# Antibody variants against a winged helix-turn-helix regulator

The site on this bacterial winged helix-turn-helix transcriptional regulator posed a mixed chemical problem. Nonpolar helix surfaces lay beside acidic loops and several arginines, so a binder had to cover greasy patches without leaving nearby charges cut off from water and unpaired. The binder was an antibody Fv. All structures and binding changes described here were computed from predicted interfaces, not measured.

Target sequence: MLDEQEINRLAETFKVLGDPTRIKILSALATEELCVCDLAAALELSVSAVSHQLRVLKGARLVKYRREGKNIFYSLDDEHVISLFRLALEHVRHN

Starting Fv: VH: EVQLVQSGAEVKKPGSSVKVSCKASGGSSSNVTISWVRQAPGQGLEWMGGITLLLDKANYAQKFQGRVTITADESTSTAYMELSSLRSEDTAVYYCARSEQSLGNVIIWGQGTLVTVSS VL: NFMLTQPHSVSESPGKTVTISCTRSSGSISIYTLYWYQQRPGSAPTTVIYRGTNRASGVPDRFSGSIDSSSNSASLTISGLKTEDEADYYCQSRDVRLGIDVFGGGTKLTVL

Folding the sequences together gives this model.
């Protein structure tokens, strides 16, 4: 059996993924790196609302960011996150 | 560095179909978008559509909806664009362009494929 | 859908500075989804500027990109013009919500 810490981390990860707004953000980031303002425009949400969602996603290691000058670009965190999203999407599409 | 190599020039008759390939070498990111852009003689660049590999989702310009199909084969690092019901006004150079998130979304262009539609 | 409008042509003398505009018809222009391409006659396009201000590898620093929110436009500025800069230039942006790319009509730069 997984240890208690692993169980809790895994449950939290799926809890974070279980939100339509956060899935929309991840879907937009699948195409390209985006700033908070581009995400807010695409989702028709306030910058503060998107910033909050990005903090939740970052805390779960589902997104990362990089700085380039004064600009901040968000992307999917790593290949494991990409694989997880792909498999979940395939599952939903196949029944 | 990523390079894109496209399939060779083709001559087609009206009403037929063409399928152009675009093979990437050197790319390693799974978060990739491939776009297809054409250029008729003396004209500007015209976006036809693109595919986001992670989403396995293609989007098309309305002008080409129903005539164009964009697919990708990740095992061979090759994208395809198929245009059906060809007309003479489809004579153009067809380009693929690739964006990788791991490279900061810089766009790399293929060399182009001339498709000539004549009777 | 929005449109990107560019001047059909611009010209200037070697050593001078030229600016090529790209105006978005609706919705706010975003530096993060904005690209500039150069196309020399008979050649494939190459990326000059990506995400509005970043130069692609090998592009001289006399090329620069900017936006102006008040006019809802982007600009490609080329200083110290050289005859080798003579080409067609295209801006492009993505509609993130619809997942489509929009290209400007292109600008022919002549260096005389």

Residues are numbered sequentially along each chain, not by an antibody scheme. Each mutant was built on and compared with the reference, meaning the best design up to that point.

## 1. Light-chain R97S

The R97S mutant looked like neither a better nor a worse binder in the model, and the start remained the reference. In CDR-L3, serine rested against target A42 as arginine had, which suggested that this contact did not require a long, charged side chain.

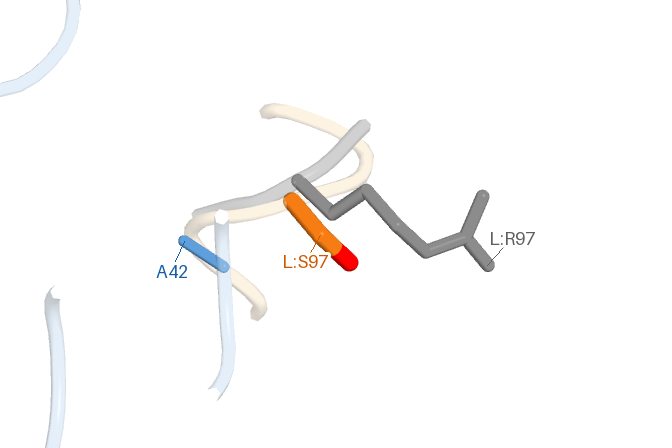
Light-chain R97S beside target A42, with the old side chain gray, the new one orange and the target blue. Only one of the repeated predictions is pictured each time, with dashes for its possible hydrogen bonds; the text counts only contacts that most of the models share.

## 2. Light-chain Y32F

The Y32F mutant was predicted to keep its affinity and was not carried forward. Without its hydroxyl, this CDR-L1 ring lost a hydrogen bond to target N71. It also left target C37 but still lay against C35, D38, N71 and F73, so the hydroxyl appeared dispensable.

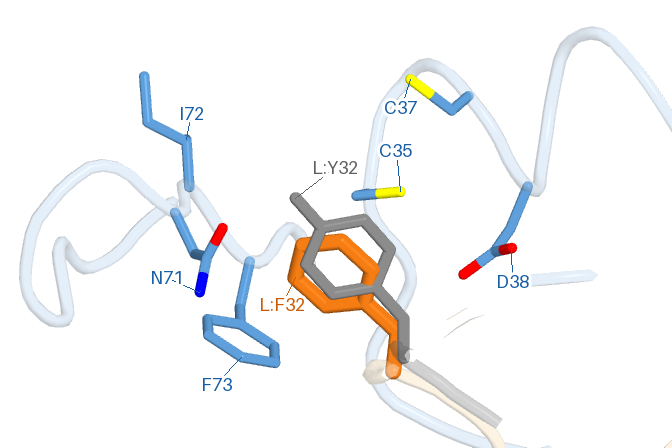
Light-chain Y32F among target C35, C37, D38, N71 and F73.

## 3. Heavy-chain S99K

The modeled complex suggested that S99K tightened binding, and this mutant became the reference. The CDR-H3 serine had made no steady target contact, whereas lysine reached target E32 and formed a salt bridge. Pairing that loop carboxylate probably outweighed losing the heavy-chain S30 hydrogen bond to target E79 and the heavy-chain T52 contact with target A30.

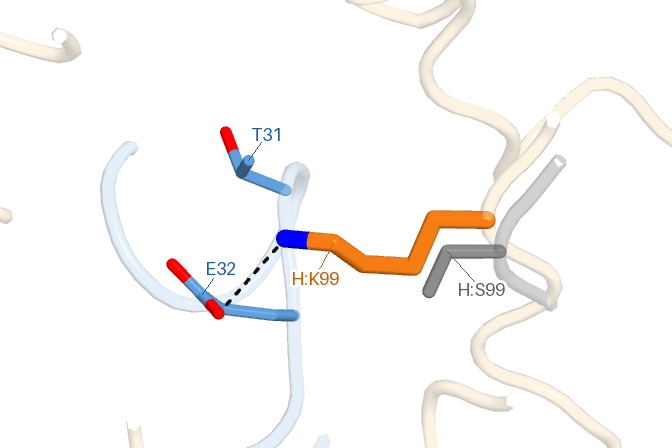
Heavy-chain S99K with target T31 and E32.

## 4. Heavy-chain N31L

The prediction marked N31L as affinity-enhancing, and the edit was kept. In CDR-H1, asparagine had only grazed target L29, A30 and I82. Leucine settled against target A30, L76 and I82, a nonpolar patch that plausibly suited a hydrocarbon better than an amide needing hydrogen-bond partners.

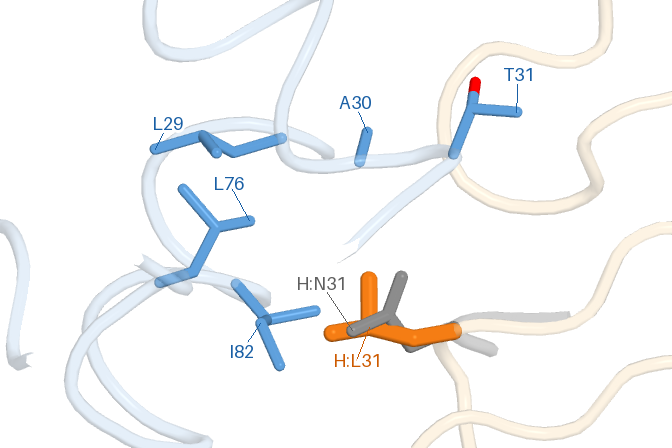
Heavy-chain N31L with target L29, A30, L76 and I82.

## 5. Heavy-chain D56G

In silico, D56G did not alter affinity, so the reference stood. Aspartate and glycine alike merely brushed target R93 from CDR-H2. The acid had formed no steady salt bridge with that arginine, which may explain why removing it mattered little.

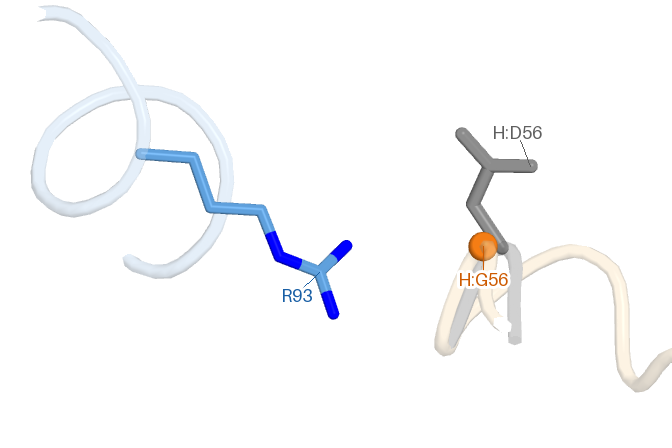
Heavy-chain D56G near target R93.

## 6. Light-chain N54R and V96F

The mutant carrying N54R and V96F looked level with the reference in the model, and neither edit was kept. In CDR-L2, arginine replaced a hydrogen bond to target E68 with a salt bridge but approached the like charge of target R66. In CDR-L3, phenylalanine touched target L34 and A42 as valine had, while light-chain R94 lost its salt bridge to target E32. Gains and losses may have canceled, but the edits were not tested separately.

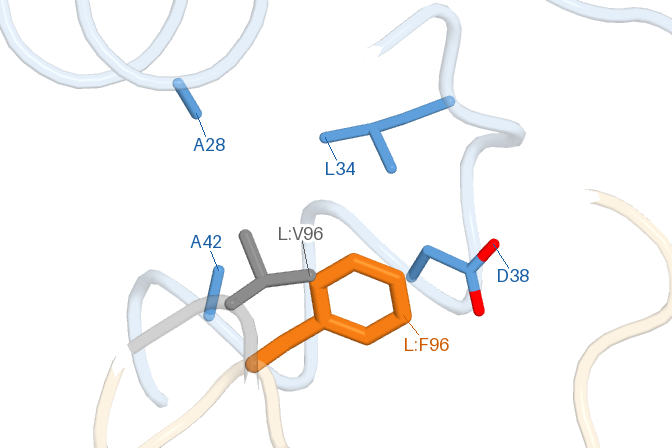
Light-chain V96F with target A28, L34, D38 and A42.

## 7. Light-chain Y32W

The Y32W mutant kept its predicted affinity, and tyrosine stayed. Tryptophan covered the same target residues, C35, D38, N71 and F73, without the hydrogen bond to N71. The larger ring apparently found nothing more to grip.

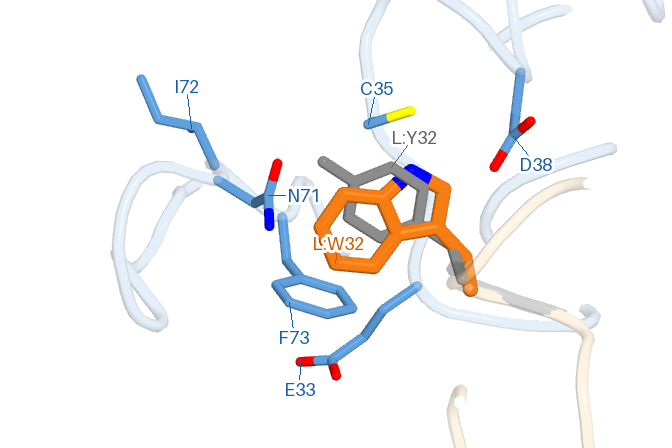
Light-chain Y32W with target C35, D38, N71 and F73.

## 8. Heavy-chain S30L

The modeled complex pointed to tighter binding with S30L, which joined the reference. The CDR-H1 serine had hydrogen-bonded to target R86. Leucine instead leaned on target I82 and R86, and the backbone of heavy-chain L53 and L54 took up hydrogen bonds with that arginine. The edit seemed to add nonpolar cover while leaving the charge with polar partners, although heavy-chain L31 lost touch with target L76.

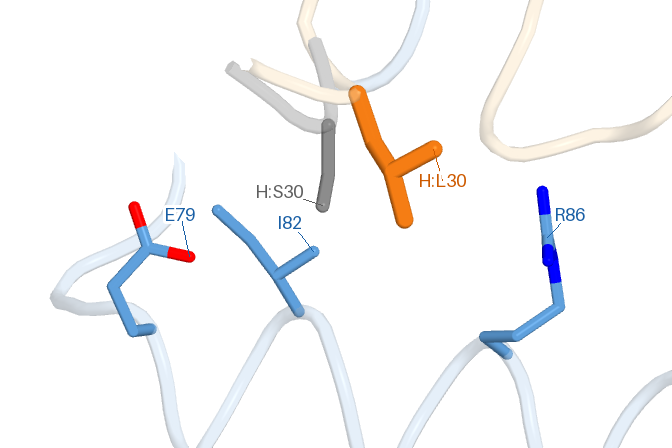
Heavy-chain S30L with target E79, I82 and R86.

## 9. Heavy-chain L53Y

L53Y was computed to be affinity-neutral and was not adopted. This CDR-H2 position met target R86 through a backbone hydrogen bond, which tyrosine preserved, though the neighboring bond from heavy-chain L54 was lost. Neither side chain engaged the target, which probably accounted for the tolerance.

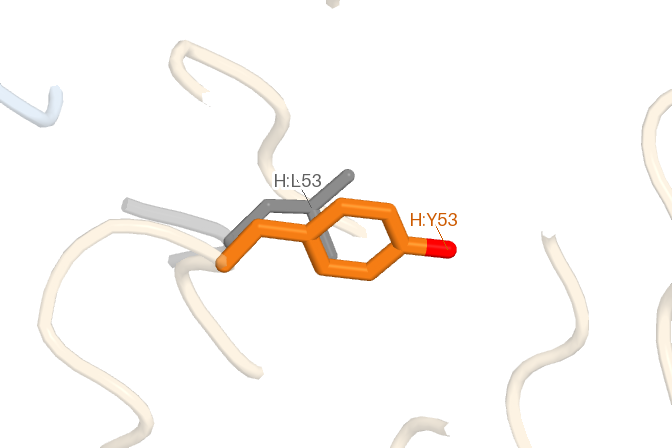
Heavy-chain L53Y, with no target residue close enough to be drawn.

## 10. Heavy-chain N105H

In silico, N105H lowered affinity, and asparagine stayed. In CDR-H3 it had lain against target E32 and hydrogen-bonded to the backbone of target E33. Histidine touched and hydrogen-bonded to E33 but left E32, and heavy-chain Q101 lost its own contact with target E33. The bulkier ring may have fitted this loop less well than the compact amide.

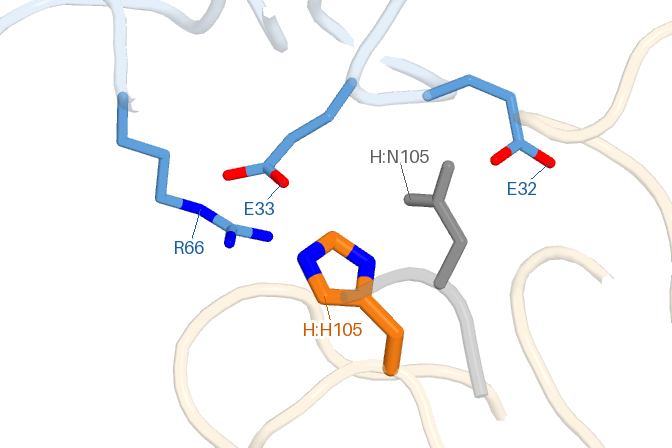
Heavy-chain N105H with target E32, E33 and R66.

## 11. Light-chain R97W

The R97W mutant looked like a worse binder in the model and was dropped. Arginine had contacted target A42 and E44, whereas tryptophan met target A42 and K24. Because serine had been tolerated here in an earlier reference, an awkward fit of the large ring seemed a likelier cause than the missing charge alone.

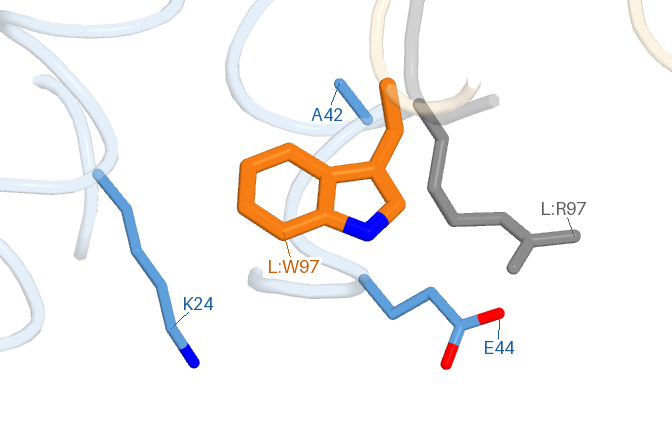
Light-chain R97W with target K24, A42 and E44.

## 12. Light-chain V96W

The V96W mutant was predicted to lose affinity, so valine remained. Tryptophan retained valine's contacts with target L34 and A42 and spread onto T31 and E32. However, light-chain R94 lost its salt bridge to target E32, and light-chain R97 left target A42. Both losses had also occurred in the neutral mutant containing V96F, so crowding of the target loop by the larger indole may have contributed.

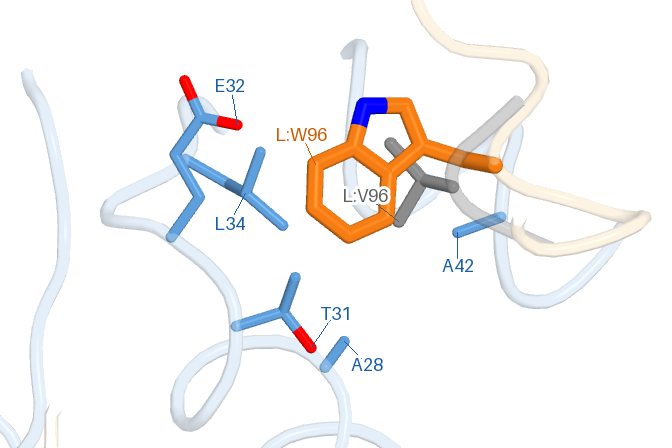
Light-chain V96W with target T31, E32, L34 and A42.

## 13. Heavy-chain G104Q

The modeled complex suggested that G104Q did not change binding, and the reference stood. The CDR-H3 glycine had only skimmed target E33 and R66, while glutamine lay against R66. Any benefit may have been offset at target R86, which lost contact with heavy-chain L30 and its hydrogen bonds to the backbone of heavy-chain L53 and L54.

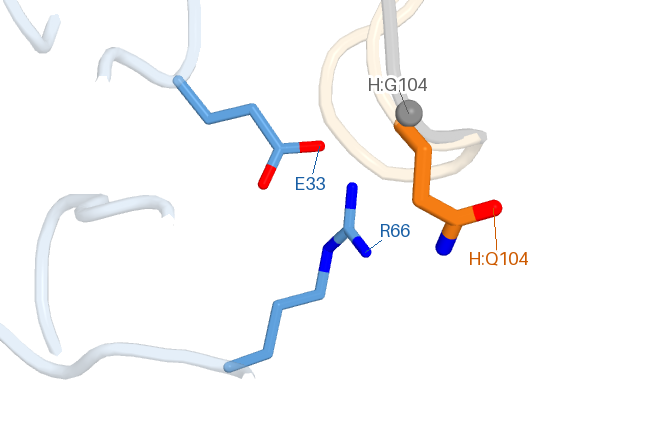
Heavy-chain G104Q with target E33 and R66.

## 14. Heavy-chain G104E

The prediction classed G104E as affinity-neutral, and glycine was retained. Glutamate made no steady target contact where glycine had made glancing ones. With both acidic E33 and basic R66 nearby on the target, a negative charge may have had little net pull.

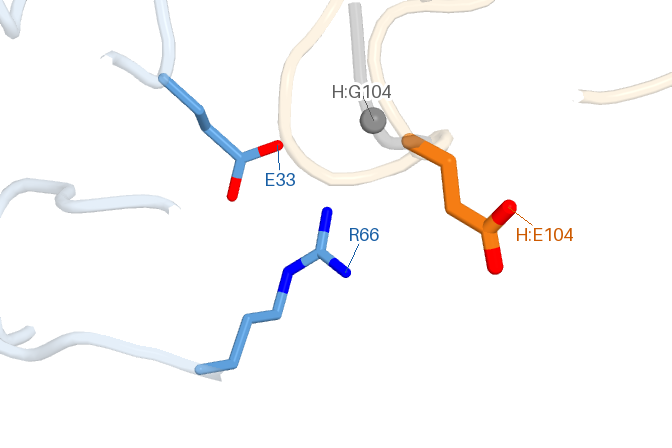
Heavy-chain G104E with target E33 and R66.

## 15. Light-chain Y32G and T33L

In silico, Y32G and T33L together raised affinity, and both entered the reference. Glycine gave up the tyrosine's contacts with target C35, D38 and N71 and scarcely reached F73. Next to it in CDR-L1, where threonine had just brushed target D38, leucine nestled against target E32, L34 and D38. The loop's contact thus shifted toward target L34, perhaps with the missing ring making room. Neither edit was tested alone, so the credit belonged to the pair.

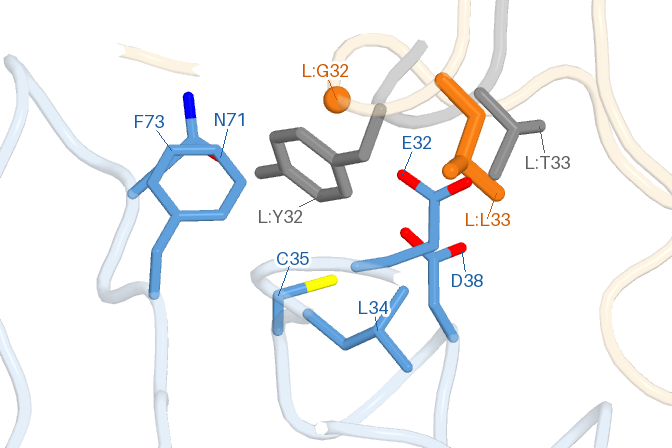
Light-chain Y32G and T33L with target E32, L34, C35, D38, N71 and F73.

## 16. Heavy-chain L53V

The L53V mutant looked like a worse binder in the model, and leucine stayed. Valine made no steady target contact, and the backbone hydrogen bonds from heavy-chain positions 53 and 54 to target R86 disappeared. Unlike leucine and the tolerated tyrosine, valine branches next to the backbone and may have distorted the loop. The lost bonds were not a full explanation, since heavy-chain G104Q had shed them without a predicted penalty.

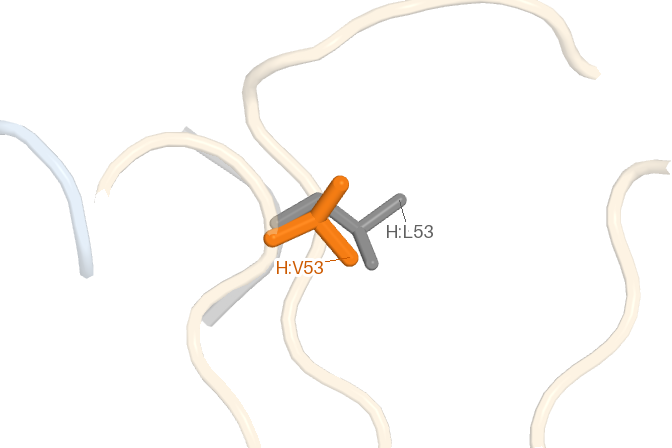
Heavy-chain L53V, with no target residue close enough to be drawn.

## The resulting design

Mutant 15 was the best overall, with a confidently modeled interface and far better predicted binding than the start. It carried heavy-chain S30L, N31L and S99K with light-chain Y32G and T33L.

Final Fv: VH: EVQLVQSGAEVKKPGSSVKVSCKASGGSSLLVTISWVRQAPGQGLEWMGGITLLLDKANYAQKFQGRVTITADESTSTAYMELSSLRSEDTAVYYCARKEQSLGNVIIWGQGTLVTVSS VL: NFMLTQPHSVSESPGKTVTISCTRSSGSISIGLLYWYQQRPGSAPTTVIYRGTNRASGVPDRFSGSIDSSSNSASLTISGLKTEDEADYYCQSRDVRLGIDVFGGGTKLTVL

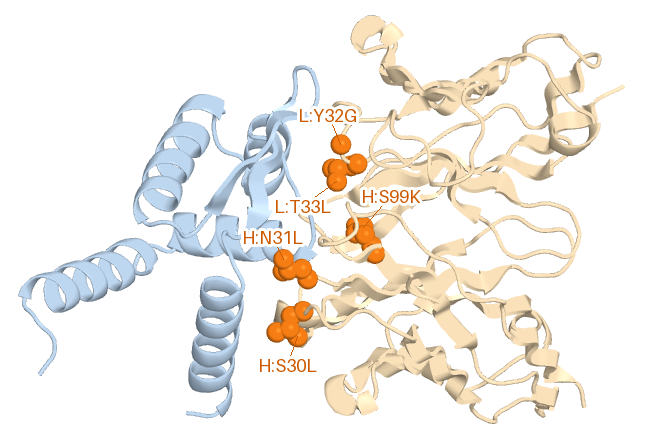
The whole final complex, with the target pale blue, the binder pale orange and side chains that differ from the start as orange spheres.

## What this target wanted from a binder

On the target's helical patch of A30, I82, F85 and R86, the predictions favored aliphatic side chains, with leucines at heavy-chain 30 and 31 joining those at 54 and 55. Target R86 also had polar partners in heavy-chain E74 and the CDR-H2 backbone.

At the acidic loop, they favored positive charge within reach of target E32, supplied by heavy-chain K99 alongside light-chain R94, and a compact amide at heavy-chain 105 beside target E33. Around target L34, they favored leucine at light-chain 33 paired with glycine at 32, while valine sufficed at light-chain 96.

Exchanging aromatic rings at light-chain 32 or changing the peripheral heavy-chain positions 56 and 104 brought no predicted gain. The choices to avoid, according to the models, were tryptophan at light-chain 96 or 97, histidine at heavy-chain 105 and valine at heavy-chain 53.